# A minibinder against a Bacteroides DUF6705 domain-containing protein

The target is a DUF6705 domain-containing protein from Bacteroides, possibly a single domain of it.

Target sequence: MKTTITTLLFSMLCVLFANSQQIVYRKAAHDLTPFTGTWVGTKDNITYEITFKKGIREVELNDINYTIELVFTSSVKWLKNGILIREFTTNAPKAILEGTVSDSNALLLASVAYYDEEKGYNGEGYFRINAQNLRKAKLYLNSISLGKNRGKMDLPTNMELTKVK

Starting binder sequence: DLNKKYKNIFRMYFDFKVTLRVVIAEMRDNIDKVSKKQIEKFKKAVIKQAEKLQKIIDADDEAKKALKDKLNSILSKAMKELDELLKLVDQ

Modelled complex:
Amino acid sequence: MKTTITTLLFSMLCVLFANSQQIVYRKAAHDLTPFTGTWVGTKDNITYEITFKKGIREVELNDINYTIELVFTSSVKWLKNGILIREFTTNAPKAILEGTVSDSNALLLASVAYYDEEKGYNGEGYFRINAQNLRKAKLYLNSISLGKNRGKMDLPTNMELTKVK
Amino acid sequence: DLNKKYKNIFRMYFDFKVTLRVVIAEMRDNIDKVSKKQIEKFKKAVIKQAEKLQKIIDADDEAKKALKDKLNSILSKAMKELDELLKLVDQ
């Protein structure tokens, strides 16, 4: 009867798959709470209301699965003269912006992705909270010039923001 | 769709970058609990993922212009950091 051998083989395969299923939970290097909430900035007559929430992204790196803690924009609003001209909302990390905290600076999102699927824009940068005033921050972004939409972004390359909630 | 292709390439690049930062930072913070074998396994996984991403990037002229130097830079930094961790564990 081959049942016992088949069971041992499946047990060996389950151990091998369990090793490949090692989900490695990676906490953010520092508390992400300072970045969460709604930040408001104005550049060139456009007011941006950016709401960060905590989230998780599962990523695979050559058969190793990681869970990465980050902040992501659950809402972004573009206002011109007080009128809402664009809005993005999500319940999961989908960008417009997402990033995680620097291990050497608890007030810095050192790796921020800018991703705008609707317009096909890509960028990266950082978001730094002012150590002397935790309600102030600066966003820095550079476009990643991919395809027909090179050099374009719907967020400014730099902007000062104030936390409102 | 061309926007979806570049979205996927960018996401692979960004996910690679962020994964390196987070994992290496946690290994450094927990160096007394990390084995040489764990660091070597991760180093091999990084190299294999980098080769996969390099192949995708090199196959597209716009991706190559935008991301190749960036990818090489983050890979070089990660390899240096992982080699430093290996030295610490070997003590």
């Amino acid at each position: 009867m081959k049942t016992t051998i088949t069971t041992l083989l499946f047990s060996m395969l389950c151990v091998l798959f369990a090793n490949s299923q090692q989900i490695v939970y990676r906490k953010a290097a520092h508390d992400l709470t300072p970045f969460t909430g709604t930040w408001v900035g104005t550049k060139d007559n456009i007011t941006y209301e950016i709401t960060f929430k905590k989230g998780i992204r599962e990523v695979e790196l050559n058969d190793i699965n990681y869970t990465i803690e980050l902040v992501f924009t659950s809402s972004v609003k573009w206002l011109k003269n007080g009128i809402l001209i664009r809005e993005f909302t999500t319940n999961a990390p989908k960008a417009i912006l997402e990033g995680t905290v620097s291990d050497s600076n608890a007030l810095l999102l050192a790796s921020v992705a800018y991703y705008d699927e609707e317009k096909g824009y890509n960028g990266e940068g950082y978001f730094r909270i002012n150590a002397q005033n935790l309600r102030k921050a600066k966003l820095y972004l550079n476009s990643i010039s991919l395809g027909k939409n090179r050099g374009k972004m719907d967020l400014p390359t730099n902007m000062e923001l104030t936390k409102v909630k | 769709d061309l926007n979806k292709k570049y979205k996927n390439i960018f996401r692979m690049y960004f996910d690679f970058k962020v994964t390196l930062r987070v994992v290496i930072a946690e290994m450094r913070d927990n160096i007394d609990k990390v084995s040489k074998k764990q660091i070597e396994k991760f180093k091999k996984a990084v190299i294999k993922q980098a080769e996969k991403l390099q192949k995708i990037i090199d196959a597209d002229d716009e991706a190559k212009k935008a991301l190749k130097d960036k990818l090489n830079s983050i890979l070089s930094k990660a390899m240096k950091e992982l080699d430093e961790l290996l030295k610490l564990v070997d003590q």

All structures and outcomes described here were predicted by computer, not measured.

## 1. Tyr6 to Phe

Changing Tyr6 to Phe, in the binder's first helix, lowered predicted affinity. Tyrosine had rested against the target's loop residues Leu146 and Gly147. Without the hydroxyl, the ring kept Leu146 but traded Gly147 for Asn122 and Ile144, while the binder's Ala66 and Leu67 lost contact with that loop. The shift may have unsettled the neighboring packing, and the starting sequence remained the working design.

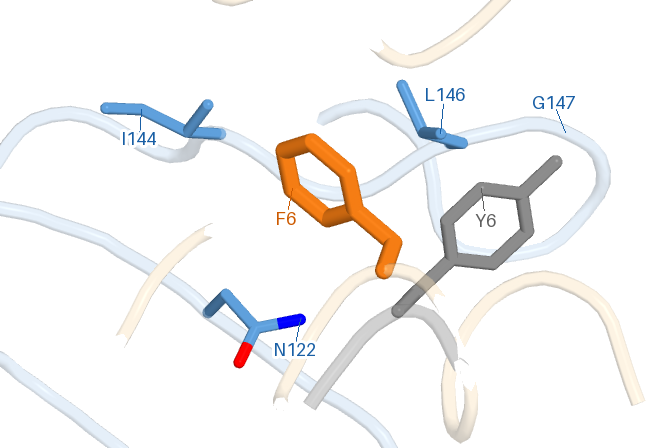
Tyr6 to Phe beside target Asn122, Ile144, Leu146 and Gly147, with the old side chain gray, the new one orange and target residues blue. In every panel, a dashed line is a polar contact in that particular model; the description keeps to bonds found in a majority of the models.

## 2. Val18 to Thr and Ala63 to Met

Predicted binding was weaker with Val18 to Thr in the first helix and Ala63 to Met in the third. Valine had grazed the target's Ile68, Thr100 and Ser111, whereas the more polar threonine grazed only Ile68. Methionine, like alanine, merely brushed target Leu146. The binder's Arg21 also lost its hydrogen bond to target Ser111. Neither change could be blamed alone, and both were dropped.

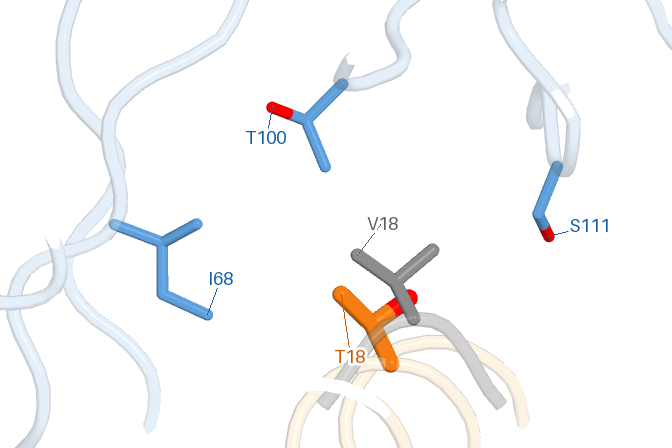
Val18 to Thr, with target Ile68, Thr100 and Ser111.

## 3. Lys17 to Asn and Ala63 to Val

The variant combining Lys17 to Asn with Ala63 to Val had lower predicted affinity. Lysine had formed a salt bridge from the first helix to the target's Glu124; the shorter, neutral asparagine hydrogen-bonded to Ser111 instead. Val63 still only skimmed target Leu146. Losing the charge pair was a plausible cause, though untested by itself, and the variant was set aside.

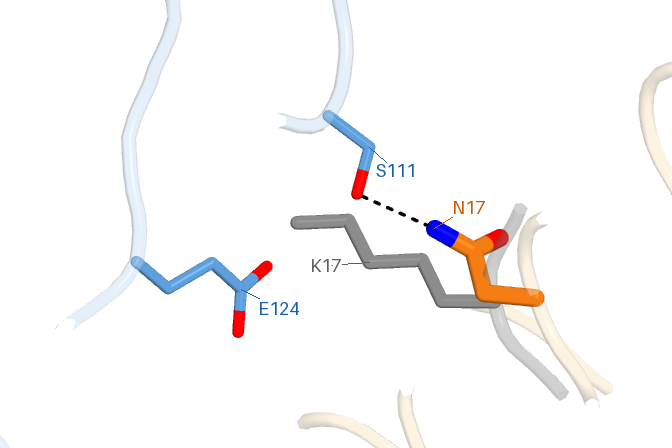
Lys17 to Asn, with target Ser111 and Glu124.

## 4. Leu2 to Ile and Phe10 to Ala

Leu2 to Ile and Phe10 to Ala, both in the first helix, weakened predicted binding. Position 2 had no lasting contact in either form. Phe10, however, had spread across the target's Ala113, Tyr115, Asn122, Gly123 and Ile144, of which alanine reached only Asn122. Removing the ring probably left this surface poorly covered. Neither change was kept.

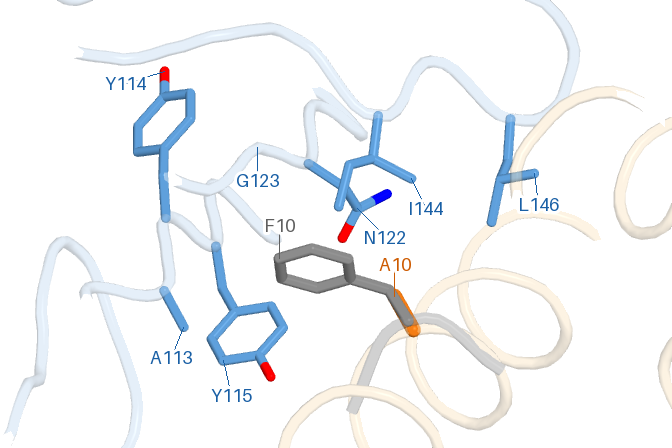
Phe10 to Ala, with target residues including Ala113, Tyr115, Asn122, Gly123 and Ile144.

## 5. Asn30 to Asp

Predicted affinity rose when Asn30, in the first helix, became Asp. Neither side chain held a persistent contact with the target, so there was no direct explanation. Farther along the helix, Arg11 gained a hydrogen bond to the target's Tyr115, and Phe14 came against its Glu124. This variant became the working design.

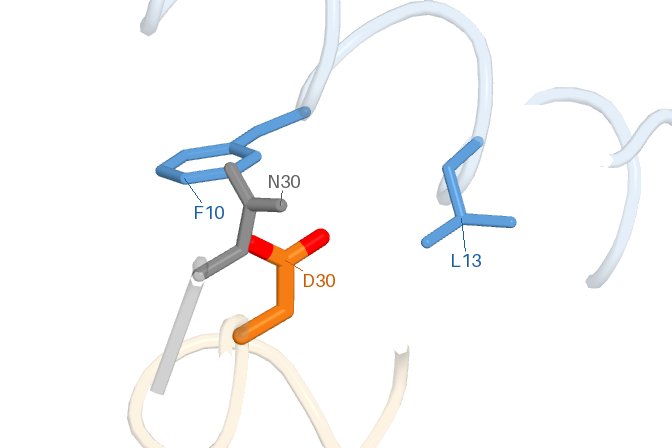
Asn30 to Asp, with the target's Phe10 and Leu13.

## 6. Val22 to Ile and Glu62 to Asp

Val22 to Ile in the first helix, together with Glu62 to Asp in the third, strengthened predicted binding. Valine had leaned on the target's Arg26, and the larger isoleucine also reached Ile68 and Thr100. Glu62 had only skirted the target's loop from Ser145 to Gly147, whereas the shorter aspartate hydrogen-bonded to the Gly147 backbone. Fuller packing, the new bond or both may have helped. The pair joined Asp30 in the working design.

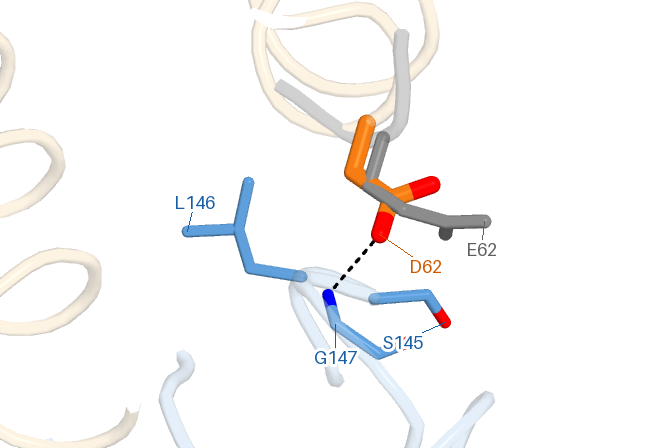
Glu62 to Asp, with target Ser145, Leu146 and Gly147.

## 7. Lys4 to His and Thr19 to Ile

Predicted affinity was essentially unchanged by Lys4 to His and Thr19 to Ile, both in the first helix. Histidine kept lysine's contact with the target's Glu117 and added a hydrogen bond. Isoleucine added target Val59 to threonine's partners, Leu61 and Tyr66. These gains may have been offset as the binder's Ile22 and Phe42 lost contact with target Ile68 and Leu61, respectively. The working design stayed as it was.

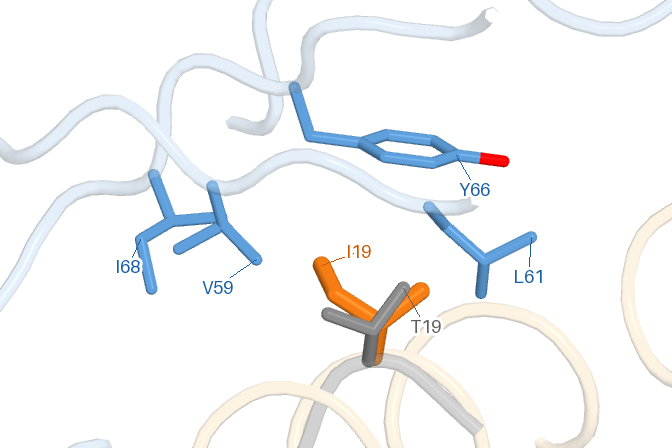
Thr19 to Ile, with target Val59, Leu61, Tyr66 and Ile68.

## 8. Phe14 to Leu and Leu67 to Ile

With Phe14 to Leu in the first helix and Leu67 to Ile in the third, predicted binding was much weaker. The phenylalanine ring had lain across the target's strand residues Ser111, Val112, Ala113 and Glu124, but leucine touched only Ala113 and Tyr115. Position 67 lost a marginal contact with target Ile144. Losing the broad, flat ring seemed the likelier cause, although it was not tested alone. Both changes were discarded.

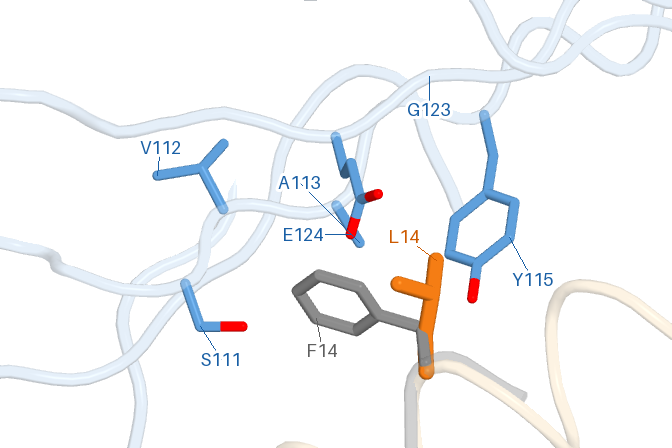
Phe14 to Leu, with target residues including Ser111, Val112, Ala113, Tyr115 and Glu124.

## 9. Ile22 to Val and Asp30 to Asn

Reverting Ile22 to Val and Asp30 to Asn lowered predicted affinity. Valine retained the target's Arg26 but fell short of Ile68 and Thr100, and position 30 still had no regular partner. Asp62 was present throughout, so it could not by itself sustain the working design's predicted binding. Ile22 and Asp30 were retained.

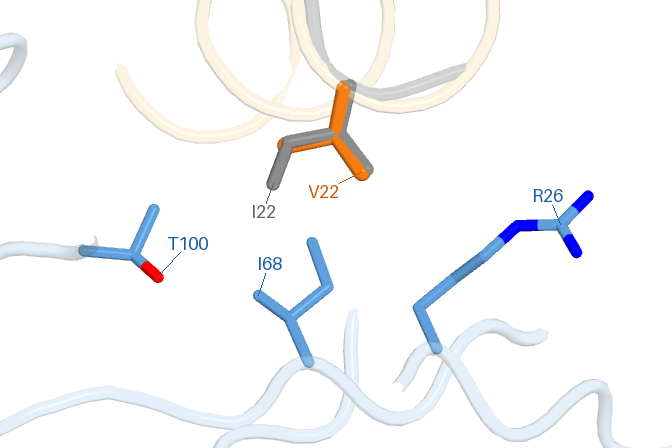
Ile22 to Val, with target Arg26, Ile68 and Thr100.

## 10. Asp15 to Phe and Asp30 to Glu

Asp15 to Phe and Asp30 to Glu left predicted binding about level. In the first helix, Asp15 had touched the target's Val59 and formed a salt bridge with Arg57, but also lay near the like-charged Glu98. Phenylalanine lay against all of these and Leu70, perhaps balancing the lost bridge with more packing and less repulsion. Glu30 remained unengaged. Neither change was adopted.

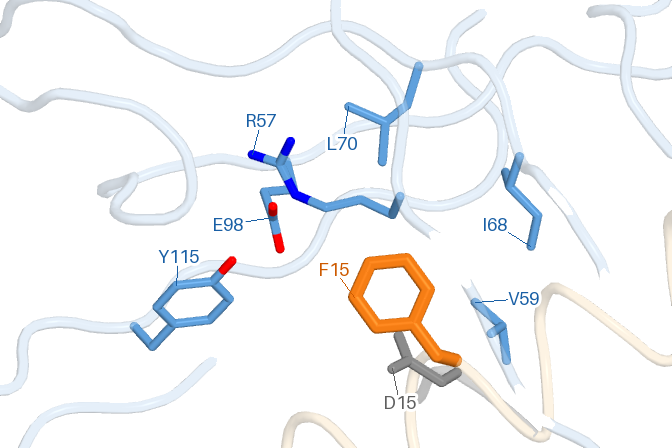
Asp15 to Phe, with target residues including Arg57, Val59, Leu70 and Glu98.

## 11. Lys7 to Ala and Arg11 to Ser

Changing Lys7 to Ala and Arg11 to Ser, in the first helix, made little difference to predicted affinity. Their salt bridges to the target's Glu117 and Glu98, respectively, disappeared, as did their packing against Tyr115. Alanine only brushed target Asn122, and serine hydrogen-bonded to Lys94. The bridges may have been worth little, or relief of the repulsion between Arg11 and target Arg57 may have compensated. The working design was unaltered.

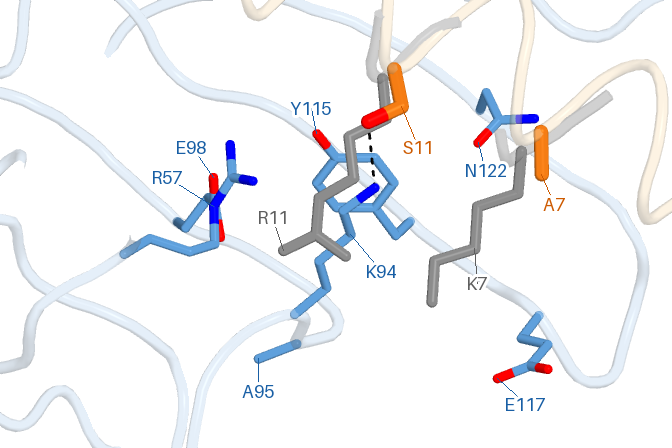
Lys7 to Ala and Arg11 to Ser, with target residues including Arg57, Lys94, Glu98, Tyr115, Glu117 and Asn122.

## 12. Met27 to Glu

Predicted binding held steady when Met27 became Glu. This first-helix position engaged the target with neither side chain, which probably explained its tolerance of a new charge. Methionine was kept.

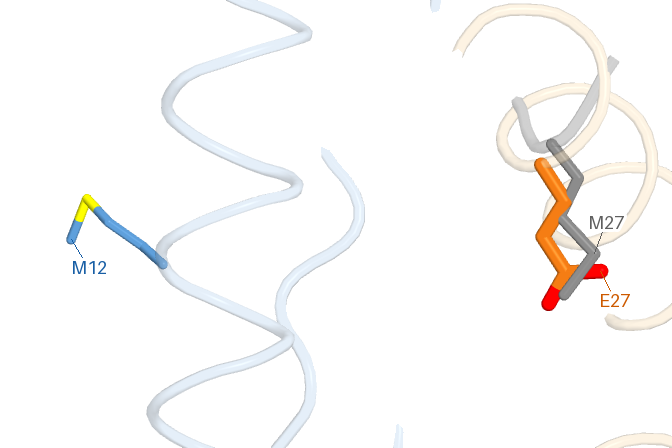
Met27 to Glu, with target Met12.

## 13. Glu26 to Phe

Glu26 to Phe gave lower predicted affinity. From the first helix, glutamate had formed a salt bridge with the target's Arg26 and touched its Met12. Phenylalanine still lay against the arginine but lost both the charge pairing and Met12. The site appeared to prefer an acid to a ring, and glutamate stayed.

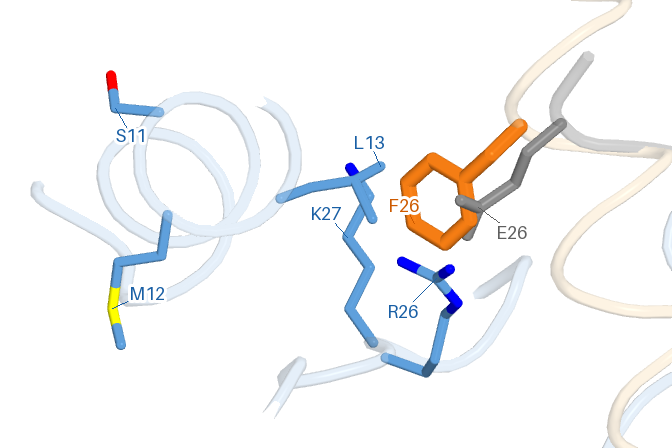
Glu26 to Phe, with target residues including Met12 and Arg26.

## 14. Asp15 to Trp and Val46 to Glu

Predicted binding weakened with Asp15 to Trp and, in the second helix, Val46 to Glu. Tryptophan gave up the salt bridge to the target's Arg57 but covered Arg57, Val59, Ile68, Leu70 and Glu98, hydrogen-bonding to the last. Glu46 exchanged valine's nonpolar contact with target Leu61 for a hydrogen bond to Tyr66. Since the variant with Phe15 had been tolerated, suspicion fell on tryptophan's extra bulk or the new charge near Leu61. The pair was rejected.

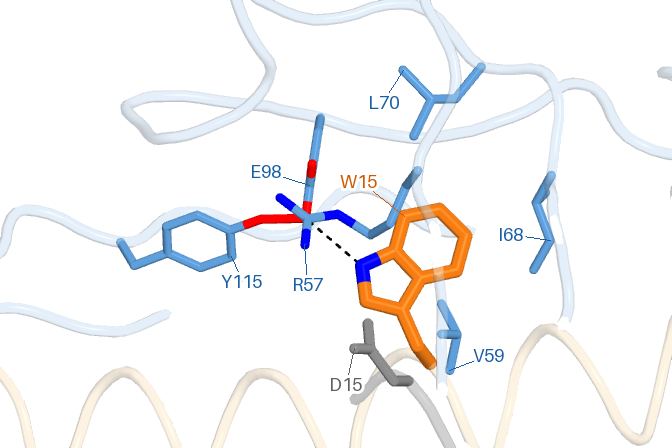
Asp15 to Trp, with target residues including Arg57, Val59, Ile68, Leu70 and Glu98.

## 15. Lys7 to Arg

Lys7 to Arg produced no appreciable change in predicted affinity. Arginine preserved the salt bridge to the target's Glu117 and the contact with Tyr115, though not the hydrogen bond to the Lys94 backbone. As with the Ala7 variant, the position seemed permissive. Lysine was retained.

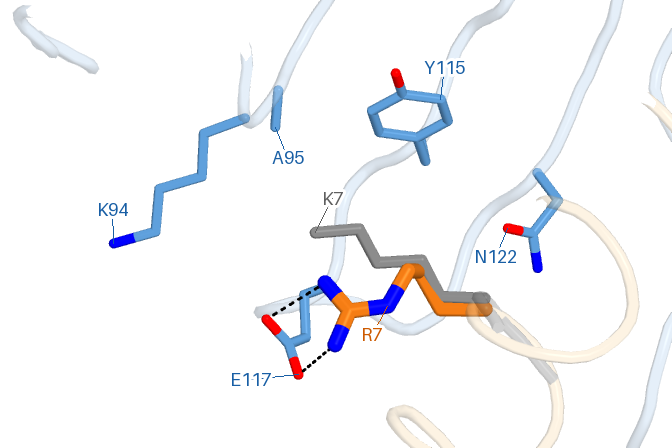
Lys7 to Arg, with target residues including Lys94, Tyr115 and Glu117.

## What the predictions favor

The best design was variant 6, carrying Val22 to Ile, Asn30 to Asp and Glu62 to Asp. Its predicted binding was much stronger than the starting design's, and its interface was modelled with confidence.

Final binder sequence: DLNKKYKNIFRMYFDFKVTLRIVIAEMRDDIDKVSKKQIEKFKKAVIKQAEKLQKIIDADDDAKKALKDKLNSILSKAMKELDELLKLVDQ

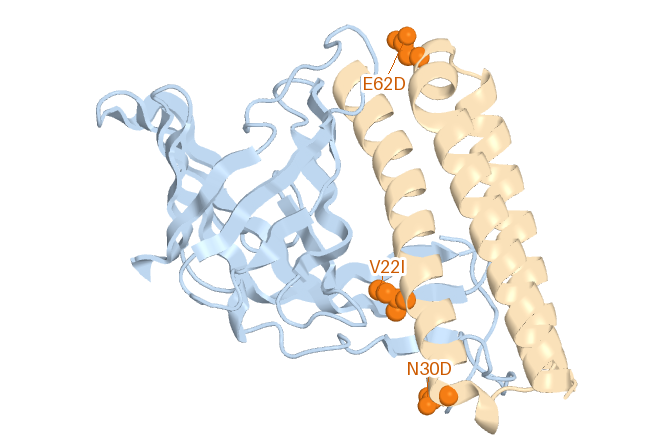
The final complex, with the target pale blue, the binder pale orange and the side chains that differ from the start as orange spheres.

The binder's first helix carried most of the interface. The predictions favored aromatic rings at 10 and 14 over the target's strands, tyrosine at 6 beside its Leu146 loop, and isoleucine at 22 reaching its Ile68 and Thr100. They also favored an acid at 26 facing target Arg26 and, less certainly, lysine at 17 facing target Glu124. Asp30 helped without an evident partner, while Asp62, bonded to the target's backbone, was never assessed separately.

Binder positions 4, 7, 11, 19 and 27 accepted the changes tried, some only in pairs, and added contacts did not reliably raise predicted affinity. The changes to avoid were smaller side chains at 10 or 14, removal of the Tyr6 hydroxyl or the Glu26 charge and, more tentatively, polar replacements for Val18 or Val46.